# A minibinder against a corrinoid adenosyltransferase

The starting design was a helical minibinder of 65 residues, modelled against a corrinoid adenosyltransferase from the Parcubacteria group. All structures here were computed, and the effect of each substitution was inferred from the predicted interface rather than measured.

Target: MKYYTAKGDAGTTKLFACPEGTRLSKGEGIFEVLGEVDELNSFVGLCRALVERDVHTTLSQKDRRNLAVTLQSIQEDLFSVQSILAGSPKPFGKAKVTKMEKKIHQFSEVFQKVDSFVIPGATVLGGFLDVARTVSRRVEREYVRECDAHPRQHDSPVVRAYLNRLSSLLYVLARVANHADGGTEQAPTYR

Starting design: SLEEEAKELAEKIIEYLGITSPEKADEVREEHPGDVLQMLKLLKKDGFSEEEQLEEASSFIKSSL

The predicted pose of the binder on its target:
């Protein structure tokens, strides 16, 4: 992976070089995790863009604002996580996790809990939030695998906890979006 | 700037919610500054008055504390 502030092709090759055939390799694994966090951020951004559009959804304006601010906050946090992984310190304290836990609690009160699996896709927004949830679970697995294989001073319990909670928040937001937009969630029939 | 307005709004939120704990006031200033800014943008887009902006942003931040 490359961060580009350099001119032309030479700048691309200088940012992150690996010796060929010698790396199995801490740098390569971090590169995969950074790309996956970027993918997750993009899906969260897609969800936020859908929330902010007003033409094709029945979400109340309050629900739209609350979801949009929450999704934007996740995107800011994911940029901080990427910077930390790339070795550039950014503030990322326990309050990030506490804030997320409060959001999970707050939003989980909006819908009636289901004690079975639900088929994703009751609404467009809810469907994409479920995609973001599944991507976040992959990001968490890859982050943990990379950090366990290559312990670093900036691999912290706070980031691990944050990524662990993020899939739960996205799950709850998907349920809220389906509920708020009038979608009916169905359990699988296995038929 | 809008960032400066958001910092001013954060101080008004602290007062509006009656927050006297220095730790909780700092949380609003340090952990929620992006939330306040984004909420302010959306409330302005929706045509809310300054009074309504304070009330709605305070409600959102209160739920996050």
């Amino acid at each position: 992976m490359k961060y580009y502030t350099a001119k032309g092709d030479a700048g691309t090759t200088k940012l992150f070089a690996c010796p060929e055939g010698t790396r199995l390799s801490k740098g390569e694994g971090i590169f995969e995790v950074l790309g996956e966090v970027d993918e997750l951020n993009s899906f969260v951004g897609l969800c936020r863009a859908l929330v902010e559009r007003d033409v094709h959804t029945t979400l109340s304006q309050k629900d739209r604002r609350n979801l949009a601010v929450t999704l934007q906050s996740i995107q800011e946090d994911l940029f901080s996580v990427q910077s930390i992984l790339a070795g550039s310190p950014k503030p990322f304290g326990k309050a990030k996790v506490t804030k997320m836990e409060k959001k999970i609690h707050q939003f989980s009160e909006v819908f009636q809990k289901v004690d079975s699996f639900v088929i994703p896709g009751a609404t467009v927004l809810g469907g994409f939030l479920d995609v973001a949830r599944t991507v976040s679970r992959r990001v968490e697995r890859e982050y943990v695998r990379e950090c366990d294989a290559h312990p670093r001073q900036h691999d912290s319990p706070v980031v691990r906890a944050y990524l662990n909670r993020l899939s739960s928040l996205l799950y709850v937001l998907a349920r809220v979006a389906n509920h708020a937009d009038g979608g009916t969630e169905q359990a699988p029939t296995y038929r | 700037s809008l960032e400066e307005e958001a910092k001013e709004l954060a101080e008004k939120i602290i007062e509006y919610l009656g927050i006297t704990s220095p730790e909780k006031a700092d949380e609003v200033r340090e952990e929620h500054p992006g939330d306040v800014l984004q909420m302010l943008k959306l409330l302005k887009k929706d045509g809310f008055s300054e009074e309504e902006q304070l009330e709605e942003a305070s409600s959102f931040i209160k739920s996050s504390l």

The binder's third and fourth helices lay across a helical surface of the target. Binder M39, L42, L43 and F48 surrounded target R65, which formed salt bridges with binder D46 and E56. Binder D35, Q38, M39 and F60 covered target V69, while the binder's tail reached target K102, K103 and Q106. All substitutions below were in the binder.

## The loop beside R65 and the interface rim

With F48->L, the binder was expected to bind more tightly. Leucine kept this loop's contact with target R65, and binder E56 gained one with target K62. The smaller side chain may have let the neighboring helix settle closer. This mutant became the best design so far.

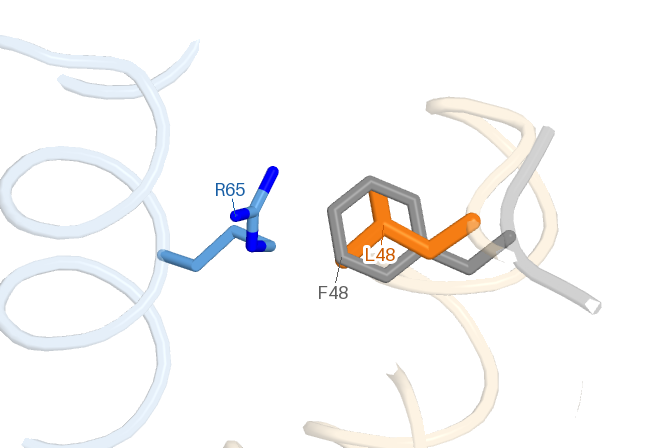
F48->L beside target R65, with the old side chain gray, the new one orange and target residues blue. The close-ups each come from a single predicted structure, whose polar contacts are dashed; the discussion ignores those that don't recur across predictions.

E31->P/S63->D, placed in that design, shifted predicted binding sharply for the worse, leaving no reliable placement on the target. Binder E31 had only grazed target K99, whereas S63 had hydrogen-bonded to target K103 and Q106. Proline could have distorted the second helix, or aspartate could have fitted the rim poorly.

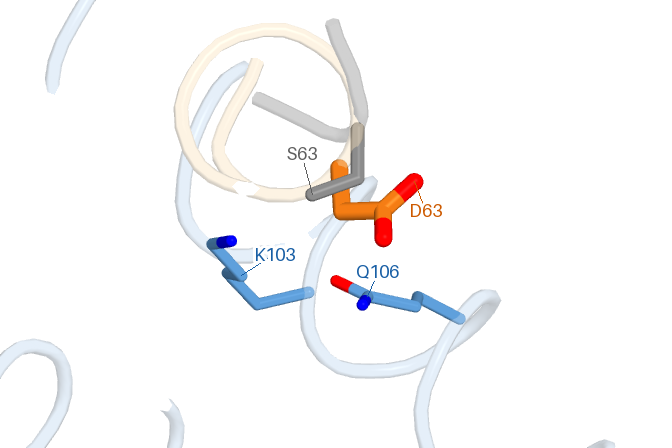
S63->D near target K103 and Q106, overlaid on the earlier design's pose.

## The center, over R65 and V69

Once M39->Q was made, the predicted interaction was severely undermined, and the binding mode became uncertain. Methionine had rested against target R65 and V69. Glutamine is similar in length, so the likely cost was burying a polar amide on a nonpolar patch.

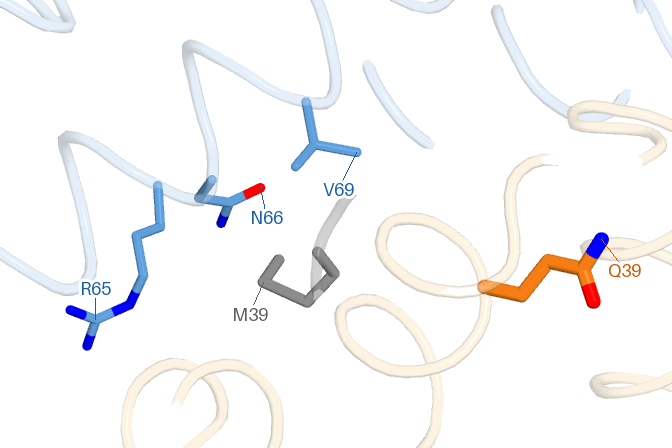
M39->Q near target R65, N66 and V69, overlaid on the earlier design's pose.

In the M39->Y mutant, predicted recognition was poorer than in the best design so far. Tyrosine kept methionine's partners and added a hydrogen bond to target N66, while binder E31 gained a salt bridge to target K96. Extra contacts thus did not ensure a better fit. Together, the two replacements suggested a preference for a flexible, nonpolar side chain.

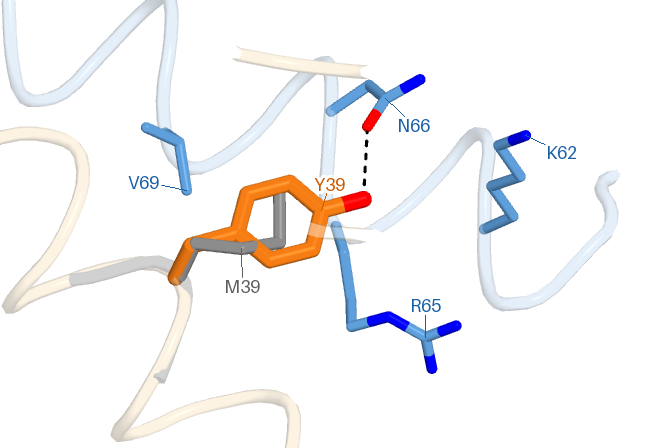
M39->Y among target K62, R65, N66 and V69.

Binding-wise, the E30->K/D46->E mutant was predicted to be impaired. Position 30 had no lasting target contact in either form. Glutamate at 46 kept the salt bridge to target R65 and reached Q61, but binder L48 lost R65 and binder E56 lost target K62. The longer acid may have disturbed this cluster, although the charge reversal at 30 could also have mattered.

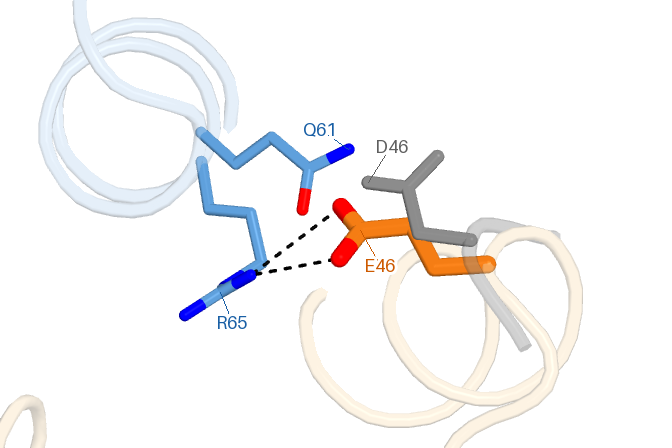
D46->E beside target Q61 and R65.

With D35->N/F60->T, the binder was expected to bind far less tightly, and could not be placed reliably. Binder D35 had touched target V69, hydrogen-bonded to S73 and paired with K99, while F60 had covered target N66, V69 and K103. Losing the charge, the broad ring or both could explain the result.

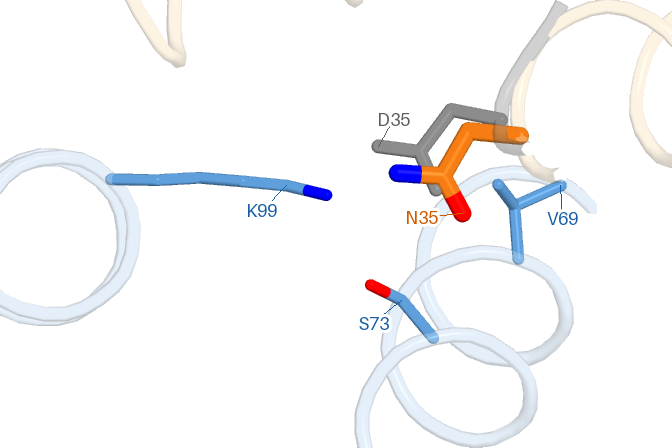
D35->N near target V69, S73 and K99, overlaid on the earlier design's pose.

Q38->K/L43->E, introduced into the best design so far, shifted predicted binding very unfavorably and gave no dependable arrangement. Binder Q38 had lain against target V69 and Q72, and L43 against target R65. An acid near arginine can look attractive, but arginine also has a hydrocarbon stem, and either new charge may have been costly to bury.

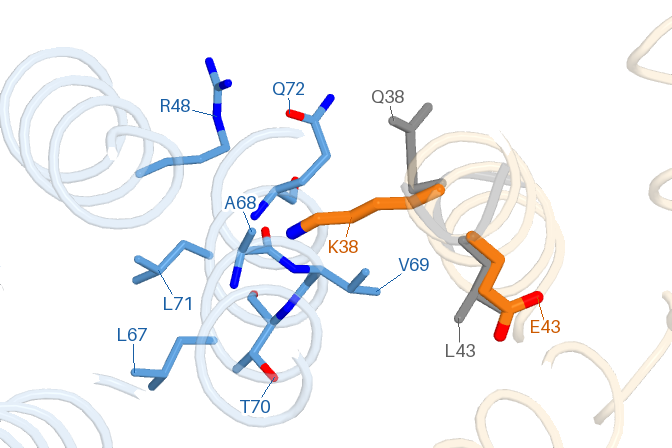
Q38->K/L43->E with target R48 and L67 through Q72, overlaid on the earlier design's pose.

Once L43->I/E56->Q was made, the modelled interaction was weakened. Isoleucine only brushed target R65, and glutamine replaced a salt bridge to it with a hydrogen bond. Binder L48 also lost R65, though D46 gained target Q61. Both substitutions plausibly loosened the hold on this arginine.

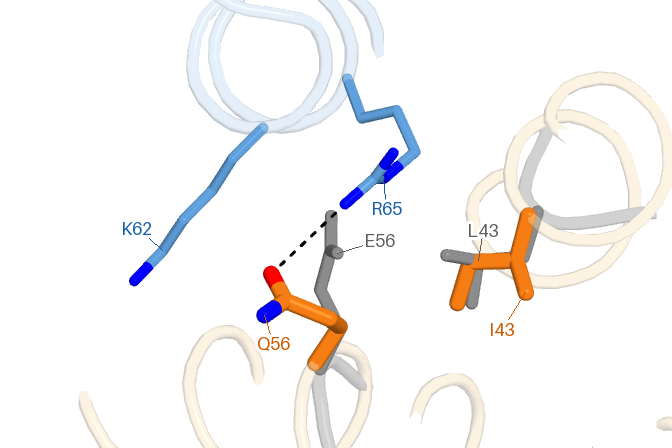
L43->I/E56->Q near target K62 and R65.

## The rim by K103 and Q106

In the E27->M/S63->G mutant, predicted recognition improved over the best design so far. Position 27 made no persistent target contact before or after. Glycine gave up serine's hydrogen bonds to target K103 and Q106, but the backbone of binder F60 now bonded to K103. Binder E31 formed a salt bridge with target K99, and binder K24 no longer sat near the like-charged target K102.

Removing the serine side chain may have allowed a closer approach, although neither substitution was tested alone. Both were carried forward with L48 as the new best design so far.

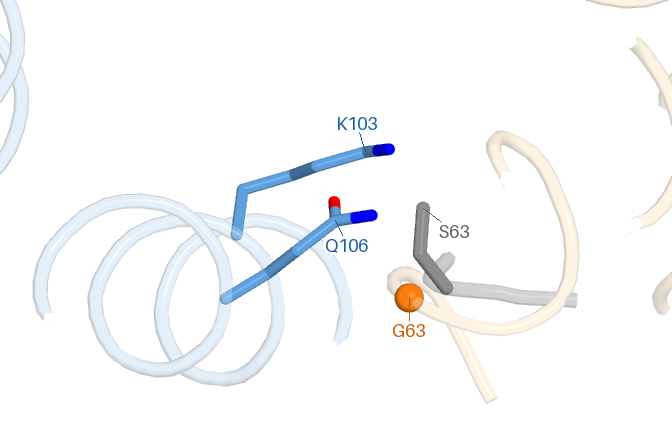
S63->G beside target K103 and Q106.

## The third helix and its surroundings

Binding-wise, the G34->F/M39->Q mutant was predicted to be heavily impaired, with no trustworthy binding mode. Binder G34, in the loop before the third helix, had made no regular target contact, while M39 had still bridged target R65 and V69.

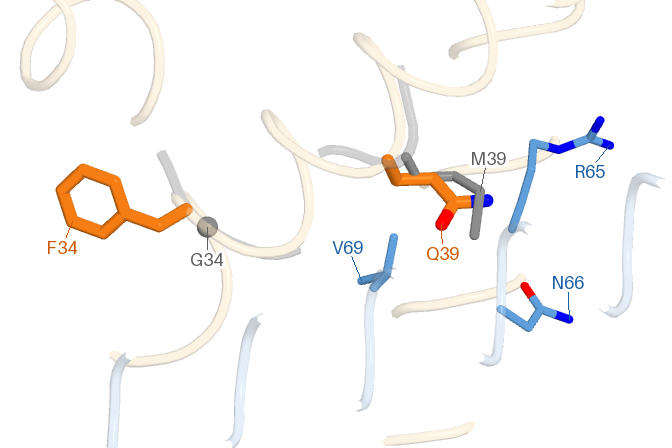
G34->F/M39->Q with target R65, N66 and V69.

With M39->Q alone, the binder was again expected to bind far less tightly, and its placement was uncertain. Replacing the methionine over target R65 and V69 with glutamine was therefore enough to account for the double mutant's result.

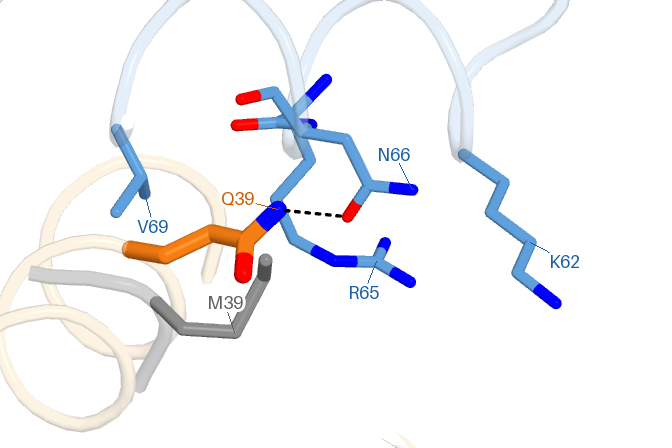
M39->Q with target K62, R65, N66 and V69.

G34->F, placed alone in the best design so far, shifted predicted binding unfavorably, though less drastically. The ring reached target Q72, S73 and E76, but binder E31 lost its salt bridge to target K99 and binder Q38 its hydrogen bond to target Q72. Bulk against this polar patch probably displaced more useful contacts, and the loop may also have needed glycine's flexibility.

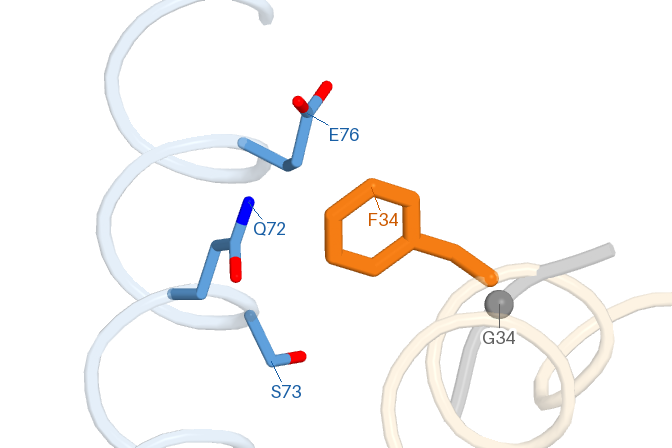
G34->F against target Q72, S73 and E76.

Once K44->L/S59->E was made, the predicted interaction was greatly undermined, and no convincing complex emerged. Binder K44 had lacked a consistent target partner, and S59 had only skimmed target K62 and Q106. These sparse contacts did not explain so large a loss.

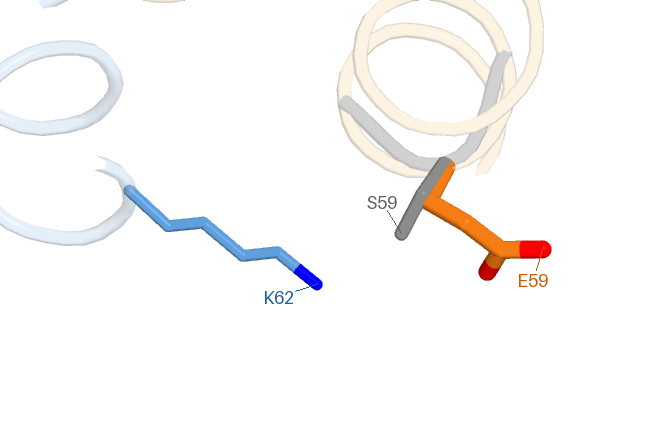
S59->E near target K62, overlaid on the earlier design's pose.

In the G34->F/L43->M mutant, predicted recognition was poorer than in the best design so far. Phenylalanine met target Q72 and E76, and the same bonds from binder E31 and Q38 disappeared. Methionine hardly reached target R65, while binder H32 gained target K99. Since G34->F was unfavorable by itself, the share of L43->M remained unclear.

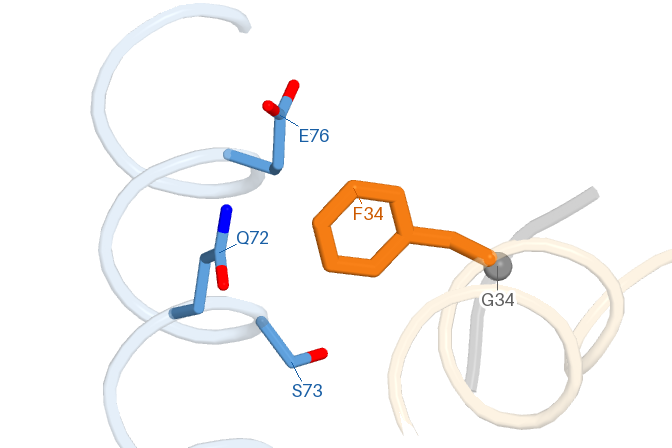
G34->F with target Q72, S73 and E76.

## The face from V69 to K103

Binding-wise, the D35->E/L42->V mutant was predicted to be greatly impaired. Glutamate kept target V69 and K99, adding a hydrogen bond to S73 and a salt bridge to K103, and valine still touched target R65. However, binder F60 lost both its side-chain contact and its backbone bond with K103, and binder E56 lost target K62. The longer acid may have drawn K103 away, or valine, a poor helix former, may have unsettled the third helix.

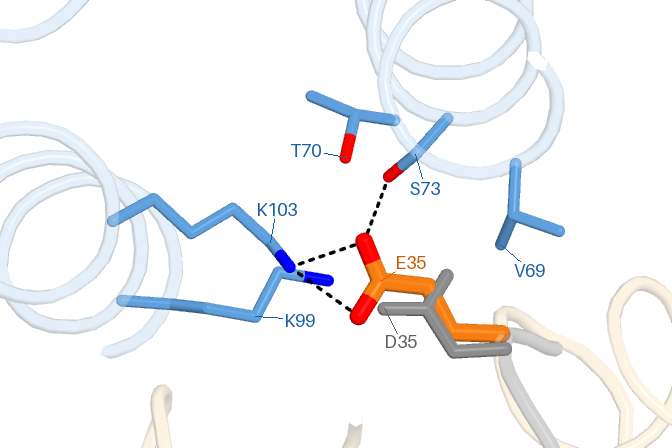
D35->E among target V69, T70, S73, K99 and K103.

With L43->M/F60->Y, the binder was expected to bind less tightly. Tyrosine preserved phenylalanine's contacts with target N66, V69 and K103, but methionine again made only glancing contact with target R65, which binder M39 also lost. Binder E31 gave up its salt bridge to target K99 and touched A95, while binder H32 met K99. Looser packing around R65 was a plausible cause, though the added hydroxyl could have contributed.

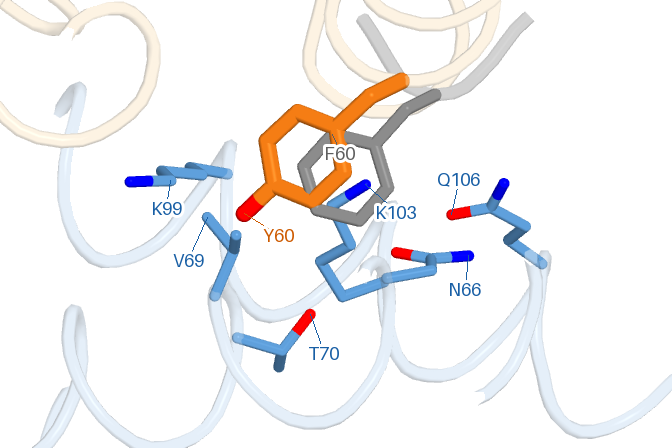
F60->Y among target N66, V69, T70, K99, K103 and Q106.

## What the target wants

The best design overall carried E27->M/F48->L/S63->G. Its modelled interface was confident, and it was predicted to bind far better than the starting design.

Final design: SLEEEAKELAEKIIEYLGITSPEKADMVREEHPGDVLQMLKLLKKDGLSEEEQLEEASSFIKGSL

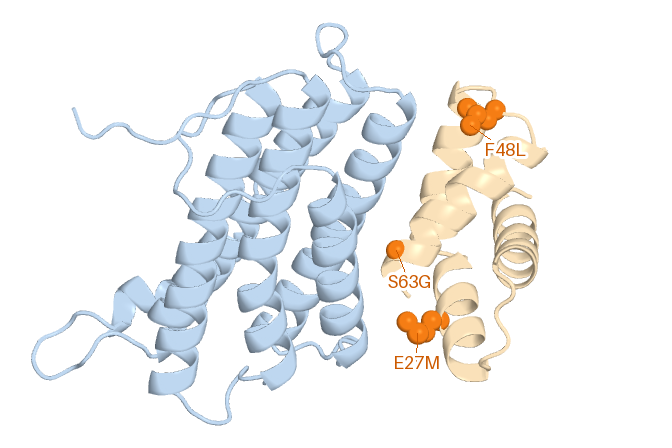
The final complex, with the target pale blue, the binder pale orange and side chains that differ from the start as orange spheres.

The predictions favored enclosing target R65 with both nonpolar and acidic side chains: binder M39, L42, L43 and L48 for packing, and D46 and E56 for salt bridges. The clearest single-position evidence favored methionine at 39, leucine over phenylalanine at 48, and glycine over phenylalanine at 34.

Around target V69, the favored design kept a short acid at binder 35, a neutral amide at 38 and an aromatic ring at 60. Binder E31 and D35 paired with target K99, while the F60 backbone and S64 hydrogen-bonded to target K103. Glycine at 63 was favored together with methionine at 27. These preferences were less certain, because those tested came from paired substitutions.

The predictions argued against a polar or bulky side chain at binder 39 and a large ring at 34. More tentatively, they disfavored replacing L43 or lengthening or neutralizing the interface acids. New contacts were generally a poor trade when they cost existing ones with target R65, K99 or K103.